# Designing a nanobody against a DUF6961 family protein

The target is a DUF6961 family protein from Blastomonas, possibly one domain of a longer chain.

Target sequence: MTDEQHLWACVLAVEKRYGAGAPLHVADRIGTLAHEGDANGVAMWQAIAVRLDRLRRGDAPSNDAIKETVFN

Starting nanobody, numbered straight along the chain: EVKLVESGGGLVQPGGSLRLSCAASGSISLFWRVGWYRQTPGKQRDLVADISFSGRTNYGDSVKGRFTISRDNTKNTVYLQMNSLKPEDTAVYYCYGEDVVDIEYWGQGTQVTVSS

Modelled complex:
């Protein structure tokens, strides 16, 4: 599984679980990791945040493309 | 439901080595962090090591330089290589995972005993 495929799988899971609350969940995780000094964790969750924003604006890949990415 | 199962524990002499394995019965693709905690009777569980899905590792101070965590996503397995073992490393070792939606998964534990 590529890093891109993995990130999109995470984005879909977060969106499915939290719906409208997904941006808050991501922001809370970033804040916690920043407070702990986990720069790599912050970077990973920022990458999730960017893709979540794209998904919610309708700029994300189609569901079929995302499914192929997740299940590869 | 994902289940975590530890193996590789046992009795070893001081200075020896063990390799712990944690096998997942389901996909760990959504786990953003997996790793190991350990516990002695009457004490709280302490972080031993964890590894993120990006490969970033984190170690407890008492095991840095002696233990190495690694992850094999093709086998849904996490490994802990424990070298230069000391009696103080004696504990039950638990596999632990956390997914991106804050669900925590714990294994049943495997005993590691370091004694002459």
């Amino acid at each position: 599984m590529t890093d891109e495929q993995h990130l999109w799988a995470c984005v879909l899971a977060v969106e499915k679980r939290y719906g409208a609350g997904a941006p808050l969940h991501v922001a809370d995780r970033i804040g916690t990791l920043a407070h702990e000094g986990d720069a790599n964790g912050v970077a990973m969750w920022q990458a999730i945040a960017v893709r979540l924003d794209r998904l919610r604006r309708g700029d994300a890949p189609s569901n079929d493309a995302i499914k192929e990415t997740v299940f590869n | 439901e994902v289940k975590l199962v530890e193996s590789g524990g046992g009795l070893v002499q001081p200075g020896g080595s063990l390799r712990l394995s944690c096998a997942a019965s389901g996909s760990i693709s959504l786990f953003w962090r997996v790793g190991w905690y350990r516990q002695t009777p009457g004490k709280q569980r302490d972080l031993v090591a964890d590894i993120s899905f990006s490969g970033r590792t984190n170690y407890g101070d008492s095991v840095k330089g002696r233990f190495t965590i690694s992850r094999d996503n093709t086998k849904n397995t996490v490994y802990l290589q424990m070298n230069s073992l000391k009696p103080e490393d004696t504990a039950v070792y638990y596999c632990y995972g956390e997914d991106v939606v804050d669900i925590e998964y714990w294994g049943q534990g495997t005993q590691v005993t370091v004694s002459s």

The structures and the direction of every binding change below were computed, and no measurement has confirmed them.

## The first and third loops

Might a mutant combining serine 29 to glutamine, leucine 30 to isoleucine, tryptophan 32 to tyrosine and valine 100 to isoleucine be expected to bind the target more poorly?

Prediction: Yes, poorer binding is expected, and the starting design stays the incumbent. In that design, the first loop lies on the target's helices: Ser29 touches Met1 and makes a backbone hydrogen bond to His6, Leu30 sits against Cys10 and Ala13, and Trp32 covers Arg29, Leu33 and Trp45. Val100, in the third loop, rests on Cys10, Val14 and Trp45. The model can't place the mutant reliably, so its new contacts are unknown and no single substitution can be blamed.

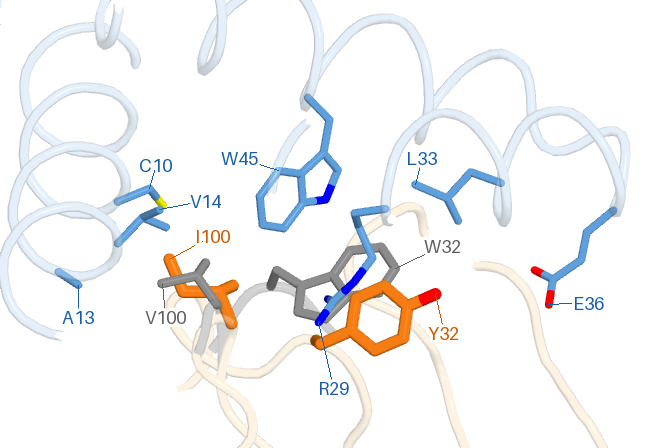
Valine 100 to isoleucine and tryptophan 32 to tyrosine, with target residues Cys10, Val14, Leu33 and Trp45; old side chains are gray, new ones orange and the target's residues blue. In every panel, a dashed line is a polar contact in that particular model; only those that persist from model to model count as bonds in the text.

Is predicted binding to the target enhanced by the mutant carrying phenylalanine 53 to leucine, glutamate 98 to serine, aspartate 99 to valine and valine 100 to proline?

Prediction: No, it is greatly diminished, so the incumbent is unchanged. Phe53, in the second loop, covers target residues His6, Leu7 and Met44, while Glu98 forms a salt bridge with Arg29. Asp99 has no steady contact to lose. Serine has no charge with which to replace the Glu98 salt bridge, which probably hurts, but four substitutions arrive together and the mutant has no dependable pose.

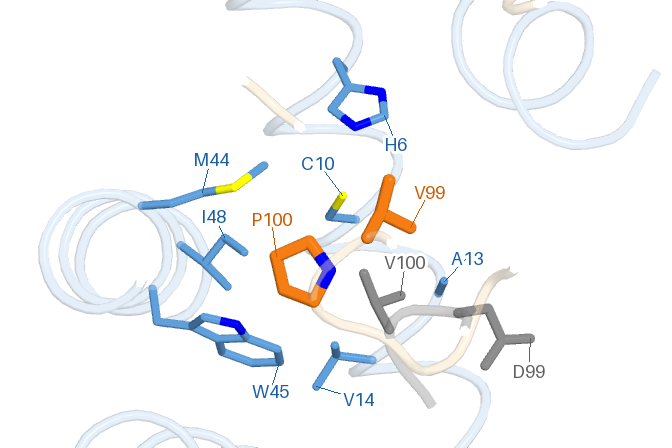
Valine 100 to proline and aspartate 99 to valine, near target residues His6, Cys10, Met44 and Trp45.

## Positions 30 and 56

What's the predicted binding outcome of leucine 30 to phenylalanine together with arginine 56 to phenylalanine?

Prediction: An improvement, and this mutant becomes the incumbent. Leu30 touched Ala9, Cys10 and Ala13; Phe30 keeps Ala13 and reaches Val70 and Phe71 near the target's end. Arg56, in the second loop, gives up a salt bridge with Asp38, and Phe56 lies against Asn40 and Ala43 instead. The added aromatic surface plausibly outweighs the lost charge pair, though the two substitutions can't be credited separately.

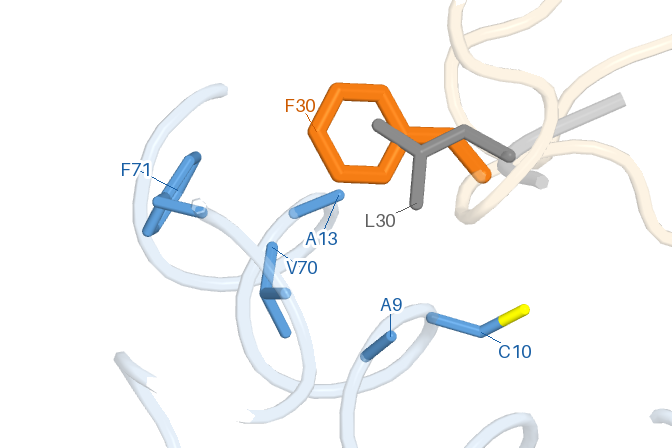
Leucine 30 to phenylalanine, with target residues Ala13, Val70 and Phe71.

## Around position 100

Would it be possible for you to tell me how predicted binding shifts, if at all, with the valine 100 to leucine mutant of this binder?

Prediction: It shifts downward, and the incumbent holds. Leu100 still touches Cys10 and Trp45, and the backbone hydrogen bond to His25 survives, but contact with Val14 goes. Elsewhere, Phe30 gains Cys10 and the binder's Asp102 gains a hydrogen bond to Tyr18. Those gains evidently don't compensate in the model. Leucine is larger than valine and just as greasy, so extra bulk alone doesn't seem to be enough here.

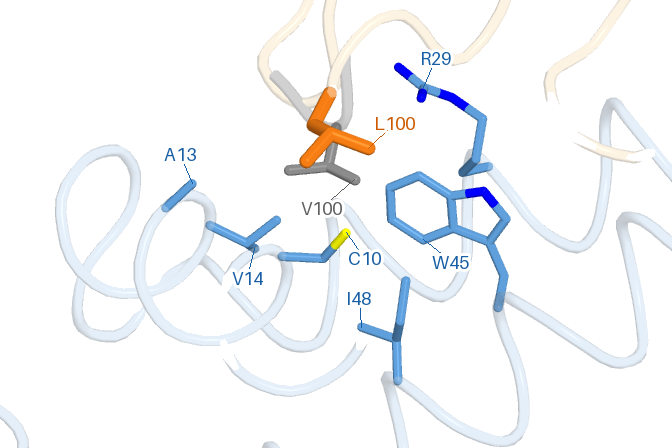
Valine 100 to leucine, beside target residues Cys10, Val14 and Trp45.

Might the mutant with serine 52 to glycine, serine 54 to aspartate, glutamate 98 to arginine and aspartate 102 to glycine be expected to bind the target more poorly?

Prediction: Yes, much poorer binding is expected, and the incumbent remains. Ser52 and Ser54 make only slight contact around Met44 at this stage. The other two matter more on paper: Glu98 and Asp102 both form salt bridges with the target's Arg29. Arginine at 98 would put positive charge near positive charge, and glycine at 102 removes a negative one. That is a likely reason for the large drop, but the mutant's pose is unreliable and the effects can't be separated.

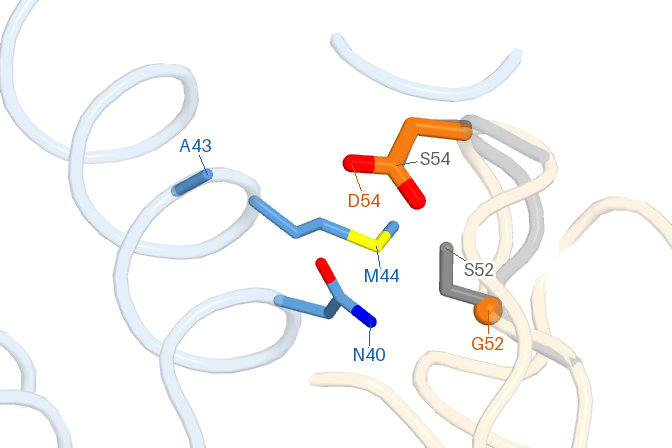
Serine 54 to aspartate and serine 52 to glycine, laid onto the earlier design's pose near target residues Asn40, Ala43 and Met44.

Is predicted binding to the target enhanced by the valine 100 to histidine mutant?

Prediction: No, diminished, so valine stays in the incumbent. His100 keeps Cys10, Trp45 and the backbone hydrogen bond to His25, but loses Val14, much as leucine did. Phe56 gains contact with Glu36, and Asp102 a hydrogen bond to Tyr18. Histidine has a ring, but a polar one, which probably suits this mostly greasy patch poorly.

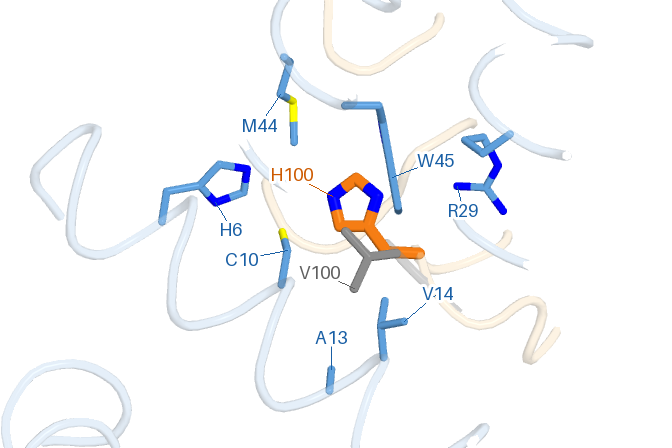
Valine 100 to histidine, with target residues Cys10, Val14 and Trp45.

What's the predicted binding outcome of valine 100 to phenylalanine?

Prediction: An improvement, and Phe100 joins the incumbent. It too gives up Val14, yet it touches His6, Cys10, Met44, Trp45 and Ile48, and it keeps the backbone hydrogen bond to His25. This substitution stands alone, so the predicted gain belongs to it. A large, nonpolar aromatic ring seems to fill this patch in a way that leucine and histidine do not.

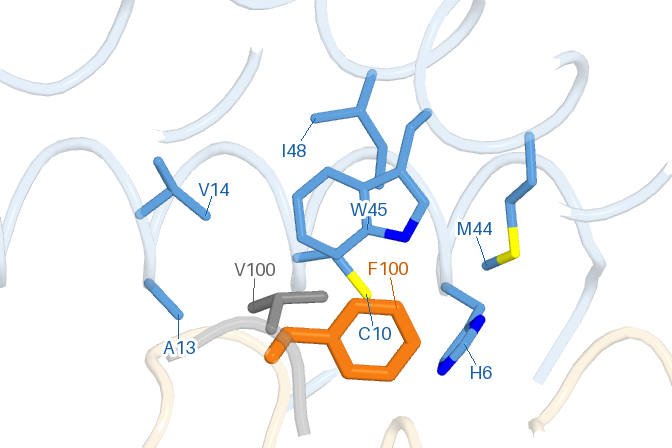
Valine 100 to phenylalanine, among target residues His6, Cys10, Met44, Trp45 and Ile48.

Would it be possible for you to tell me how predicted binding shifts, if at all, with phenylalanine 53 to arginine, serine 54 to glycine, phenylalanine 56 to leucine and phenylalanine 100 to tyrosine in one mutant?

Prediction: It shifts sharply downward, and the incumbent is kept. Three of these substitutions strike the second loop, where Phe53 covers His6 and Met44, Ser54 now hydrogen-bonds to Asp38, and Phe56 lies on Gly37 and Asp38. Glycine has no side chain to hydrogen-bond, and arginine puts charge where a greasy ring sat. Either could contribute. With no credible pose for the mutant, the part played by tyrosine 100 is unresolved.

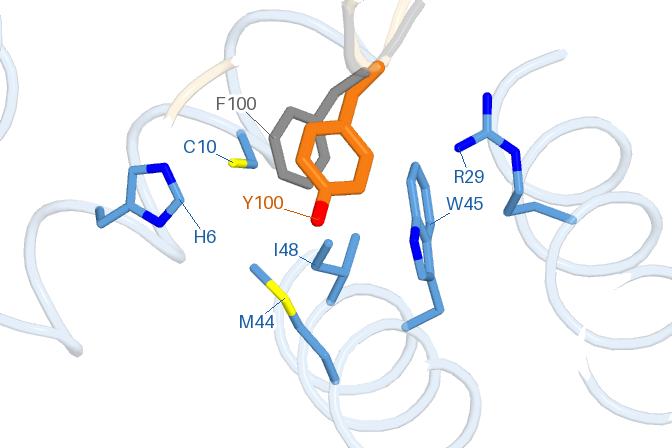
Phenylalanine 100 to tyrosine, laid onto the earlier design's pose near target residues His6, Cys10, Met44 and Trp45.

Might the phenylalanine 100 to methionine mutant be expected to bind the target more poorly?

Prediction: Yes, much poorer binding is expected, and Phe100 stays. Met100 retains Cys10, Met44, Trp45 and the backbone hydrogen bond to His25, but drops His6 and Ile48. The disturbance spreads: Trp32 loses Gly41 and Trp45, and Glu98 loses its salt bridge with Arg29. Methionine is nonpolar and fairly long, so the missing aromatic ring is the likeliest difference.

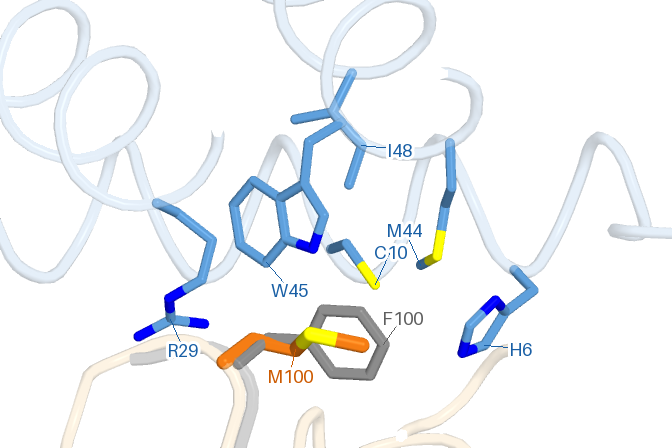
Phenylalanine 100 to methionine, with target residues His6, Met44, Trp45 and Ile48.

## Position 101 and the first loop

Is predicted binding to the target enhanced by the valine 101 to threonine mutant?

Prediction: Yes, enhanced, and Thr101 enters the incumbent. Val101 lies against Ala13, Val14, Arg17 and Tyr18, with a backbone hydrogen bond to Tyr18. Thr101 keeps the first three of those contacts, and its backbone now hydrogen-bonds to both Arg17 and Tyr18. Threonine is close to valine in size but more polar, which may suit a site that is part greasy and part polar.

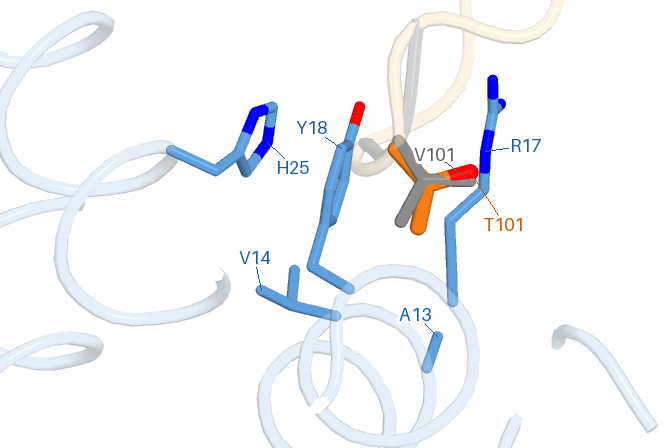
Valine 101 to threonine, beside target residues Ala13, Val14, Arg17 and Tyr18.

What's the predicted binding outcome of serine 29 to threonine?

Prediction: No meaningful shift, so the incumbent keeps serine. Both residues touch His6 and make a backbone hydrogen bond to it. Because that bond comes from the binder's backbone, a small change of side chain would be expected to matter little.

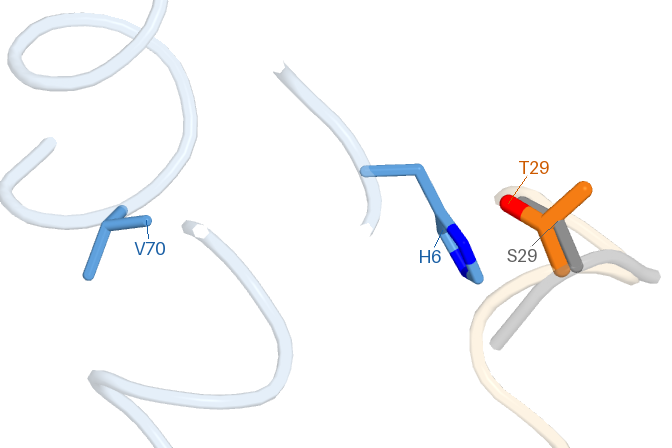
Serine 29 to threonine, near target residues His6 and Val70.

## Position 52 and the first loop

Would it be possible for you to tell me how predicted binding shifts, if at all, with the serine 52 to glycine mutant?

Prediction: It shifts far downward, and Ser52 remains in the incumbent. Ser52 hydrogen-bonds to the target's Asp38; Gly52 has no side chain and makes no lasting contact. Phe30 also loses Phe71. The missing polar group is the simplest explanation for such a large predicted loss from one small substitution.

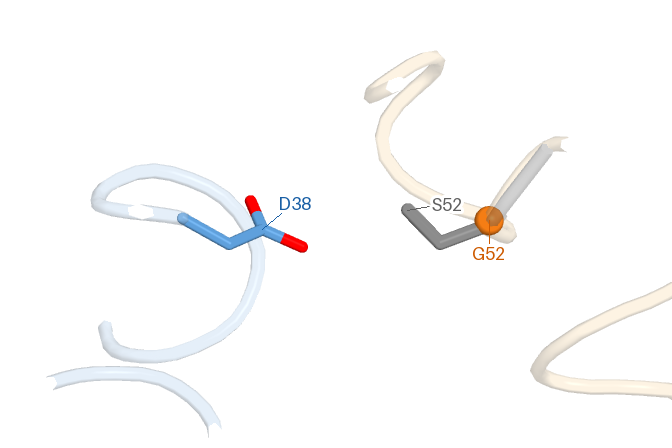
Serine 52 to glycine, with target residue Asp38.

Might the tryptophan 32 to glutamine mutant be expected to bind the target more poorly?

Prediction: Yes, poorer binding is expected, and the incumbent keeps Trp32. The tryptophan covers Arg29, Leu33, Gly41 and Trp45, whereas Gln32 offers just a hydrogen bond to Arg29. Asp102 picks up contact with His25, but Glu98 loses its salt bridge with Arg29. Trading a broad aromatic surface for a smaller polar side chain probably costs more than the new hydrogen bond returns.

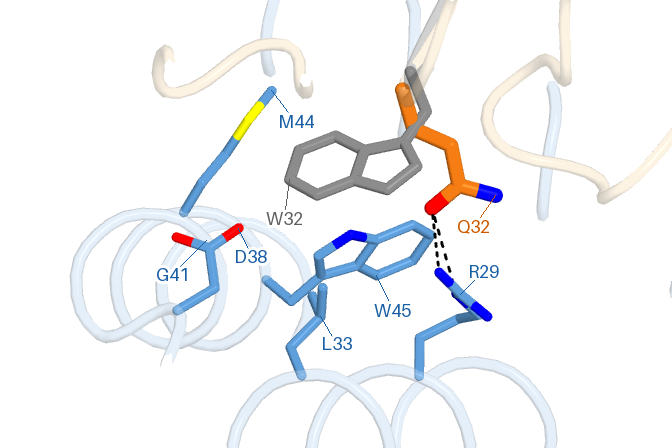
Tryptophan 32 to glutamine, among target residues Arg29, Leu33, Gly41 and Trp45.

Is predicted binding to the target enhanced by the phenylalanine 30 to isoleucine mutant?

Prediction: No, essentially unaltered, and Phe30 stays in the incumbent. Either residue rests on the target's Phe71. Both are greasy, and at this edge the model seems not to need an aromatic ring.

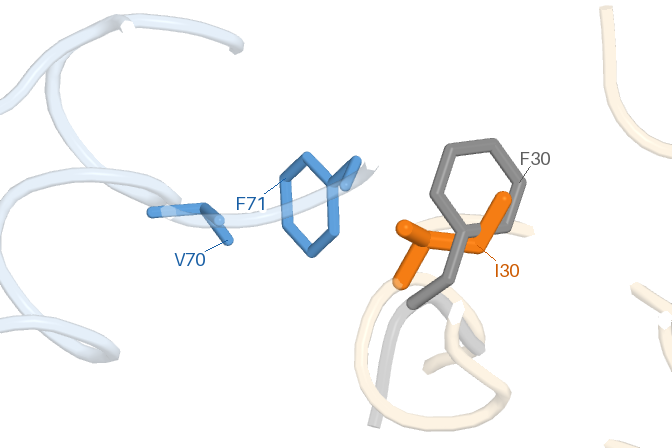
Phenylalanine 30 to isoleucine, with target residues Val70 and Phe71.

## Across all three loops

What's the predicted binding outcome of serine 29 to methionine, phenylalanine 30 to leucine, phenylalanine 56 to tyrosine and threonine 101 to aspartate in one mutant?

Prediction: A large reduction, leaving the incumbent in place. The binder settles into a shifted pose. Asp101 forms salt bridges with Arg17 and Arg29, and Leu30 moves to Ala9 and Cys10, but Tyr56 loses all steady contact and Trp32 leaves Arg29, Leu33 and Gly41. New charge pairs evidently don't rescue the rearranged interface, though which substitution drives the shift is unclear.

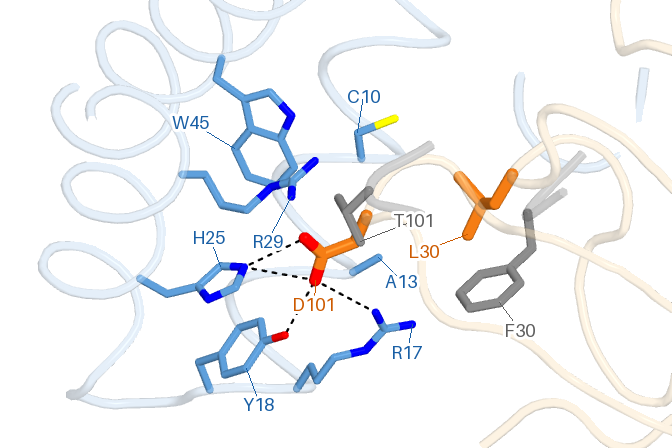
Threonine 101 to aspartate and phenylalanine 30 to leucine, with the old binder laid onto the new pose near target residues Cys10, Arg17, His25 and Arg29.

Would it be possible for you to tell me how predicted binding shifts, if at all, with serine 29 to threonine, tryptophan 32 to glutamine, serine 52 to lysine and isoleucine 103 to threonine together?

Prediction: It shifts upward, and all four substitutions enter the incumbent. Lys52 swaps the hydrogen bond to Asp38 for a salt bridge with Glu36 and contact with Leu33. Thr103 hydrogen-bonds to Arg17, where Ile103 merely touched it. There are costs: Gln32 makes only faint contact with Arg29 and Trp45, and the salt bridges from Arg33 to Glu36 and from Glu98 to Arg29 disappear. Since glutamine 32 alone was predicted to hurt, its partners probably make up for it, but which of them does so isn't isolated.

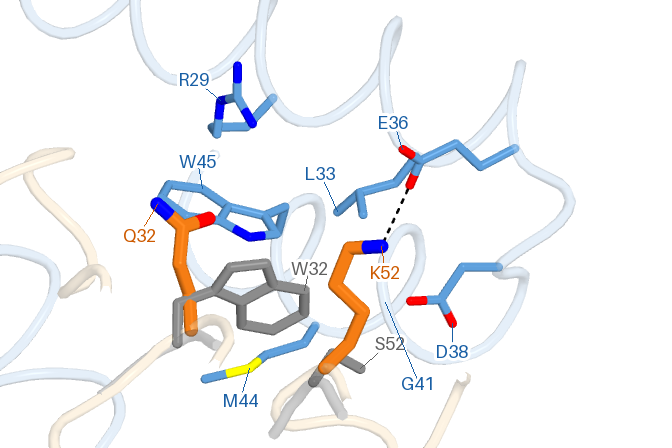
Tryptophan 32 to glutamine and serine 52 to lysine, with target residues Arg29, Leu33, Glu36 and Trp45.

## The rim near Arg17, Arg29 and Glu36

Might the threonine 101 to aspartate mutant, now made alone, be expected to bind the target more poorly?

Prediction: Yes, far poorer binding is expected, and Thr101 stays in the incumbent. Asp101 gains a salt bridge with Arg17 and keeps the backbone hydrogen bond there. It loses Ala13, Val14 and the backbone hydrogen bond to Tyr18. A charged side chain is probably a bad match for the greasy part of this site, whatever it gains from the arginine.

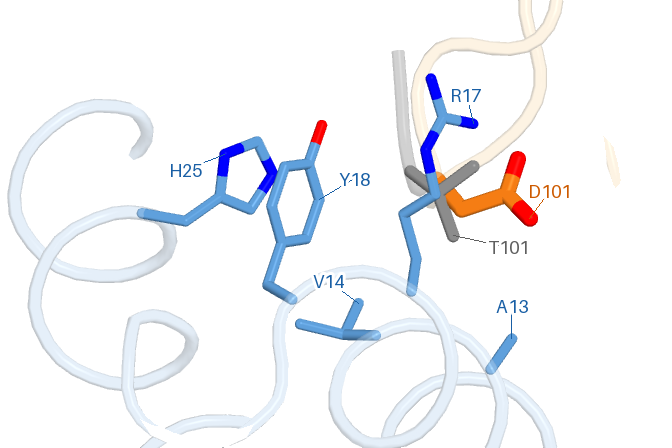
Threonine 101 to aspartate, near target residues Ala13, Val14, Arg17 and Tyr18.

Is predicted binding to the target enhanced by the glutamine 32 to tyrosine mutant?

Prediction: No, greatly diminished, so the incumbent retains Gln32. The contacts don't explain this. Tyr32 touches Arg29, Leu33 and Trp45 more fully than glutamine does, and Glu98 even regains its salt bridge with Arg29. The only listed loss is Asp102's contact with His25. More contacts, evidently, need not mean better predicted binding.

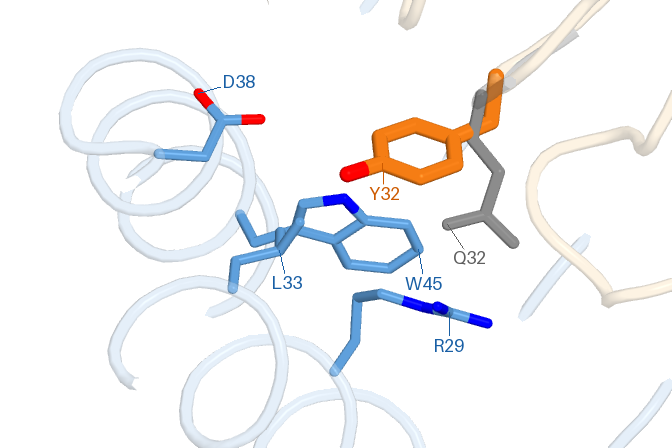
Glutamine 32 to tyrosine, beside target residues Arg29, Leu33 and Trp45.

What's the predicted binding outcome of lysine 52 to arginine, phenylalanine 56 to glycine, glutamate 98 to arginine and threonine 103 to asparagine?

Prediction: A large reduction, and the incumbent stands. Phe56 covers Glu36, Gly37 and Asp38, and glycine would strip that surface away. Arg98 again brings positive charge towards Arg29. Both are plausible causes, but the mutant's pose can't be trusted, and whether arginine could replace Lys52 on its own remains open.

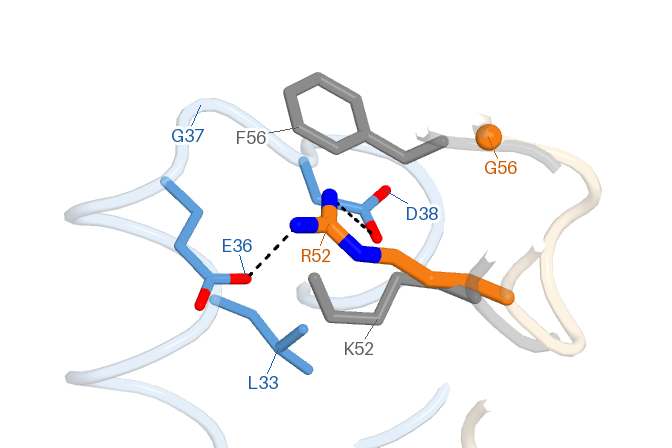
Lysine 52 to arginine and phenylalanine 56 to glycine, with target residues Leu33, Glu36, Gly37 and Asp38.

The overall best is therefore the incumbent carrying Thr29, Phe30, Gln32, Lys52, Phe56, Phe100, Thr101 and Thr103, with predicted binding far better than the starting design's.

Final nanobody: EVKLVESGGGLVQPGGSLRLSCAASGSITFFQRVGWYRQTPGKQRDLVADIKFSGFTNYGDSVKGRFTISRDNTKNTVYLQMNSLKPEDTAVYYCYGEDFTDTEYWGQGTQVTVSS

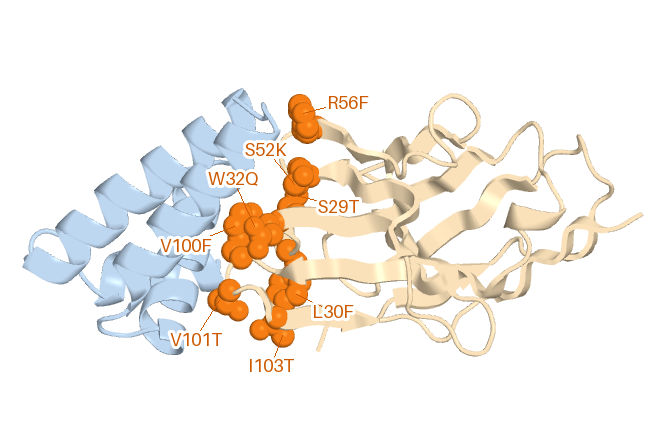
The whole final complex, with the target in pale blue, the binder in pale orange and the side chains that differ from the start as orange spheres.

## What this target wants from a binder

The predictions favor a large, greasy aromatic ring at position 100, set among His6, Cys10, Met44, Trp45 and Ile48. Phenylalanine gains there on its own, while leucine, histidine and methionine each fall short alone. Isoleucine, proline and tyrosine were tried only in company, so they are less clearly judged.

Position 101 favors a small side chain that tolerates both greasy and polar neighbors. Threonine improves on valine, and aspartate is best avoided despite the nearby arginines.

In the second loop, position 52 needs a side chain that can make polar contact: serine serves, lysine arrives with a successful group, and glycine alone is costly. Phe53, Ser54 and Phe56 are worth keeping, since every group that altered them after Phe56 arrived did worse, though none was tested singly.

The first loop is more forgiving at its edge. Position 29 accepts serine or threonine, and position 30 accepts phenylalanine or isoleucine. Position 32 depends on its surroundings: glutamine hurts alone but belongs to the best design, where tyrosine then hurts.

Finally, the target's Arg29 favors negative charge nearby. Asp102 supplies it in the final model, and arginine at 98 appears only in groups that fail badly. Thr103, facing Arg17, looks useful but untested alone.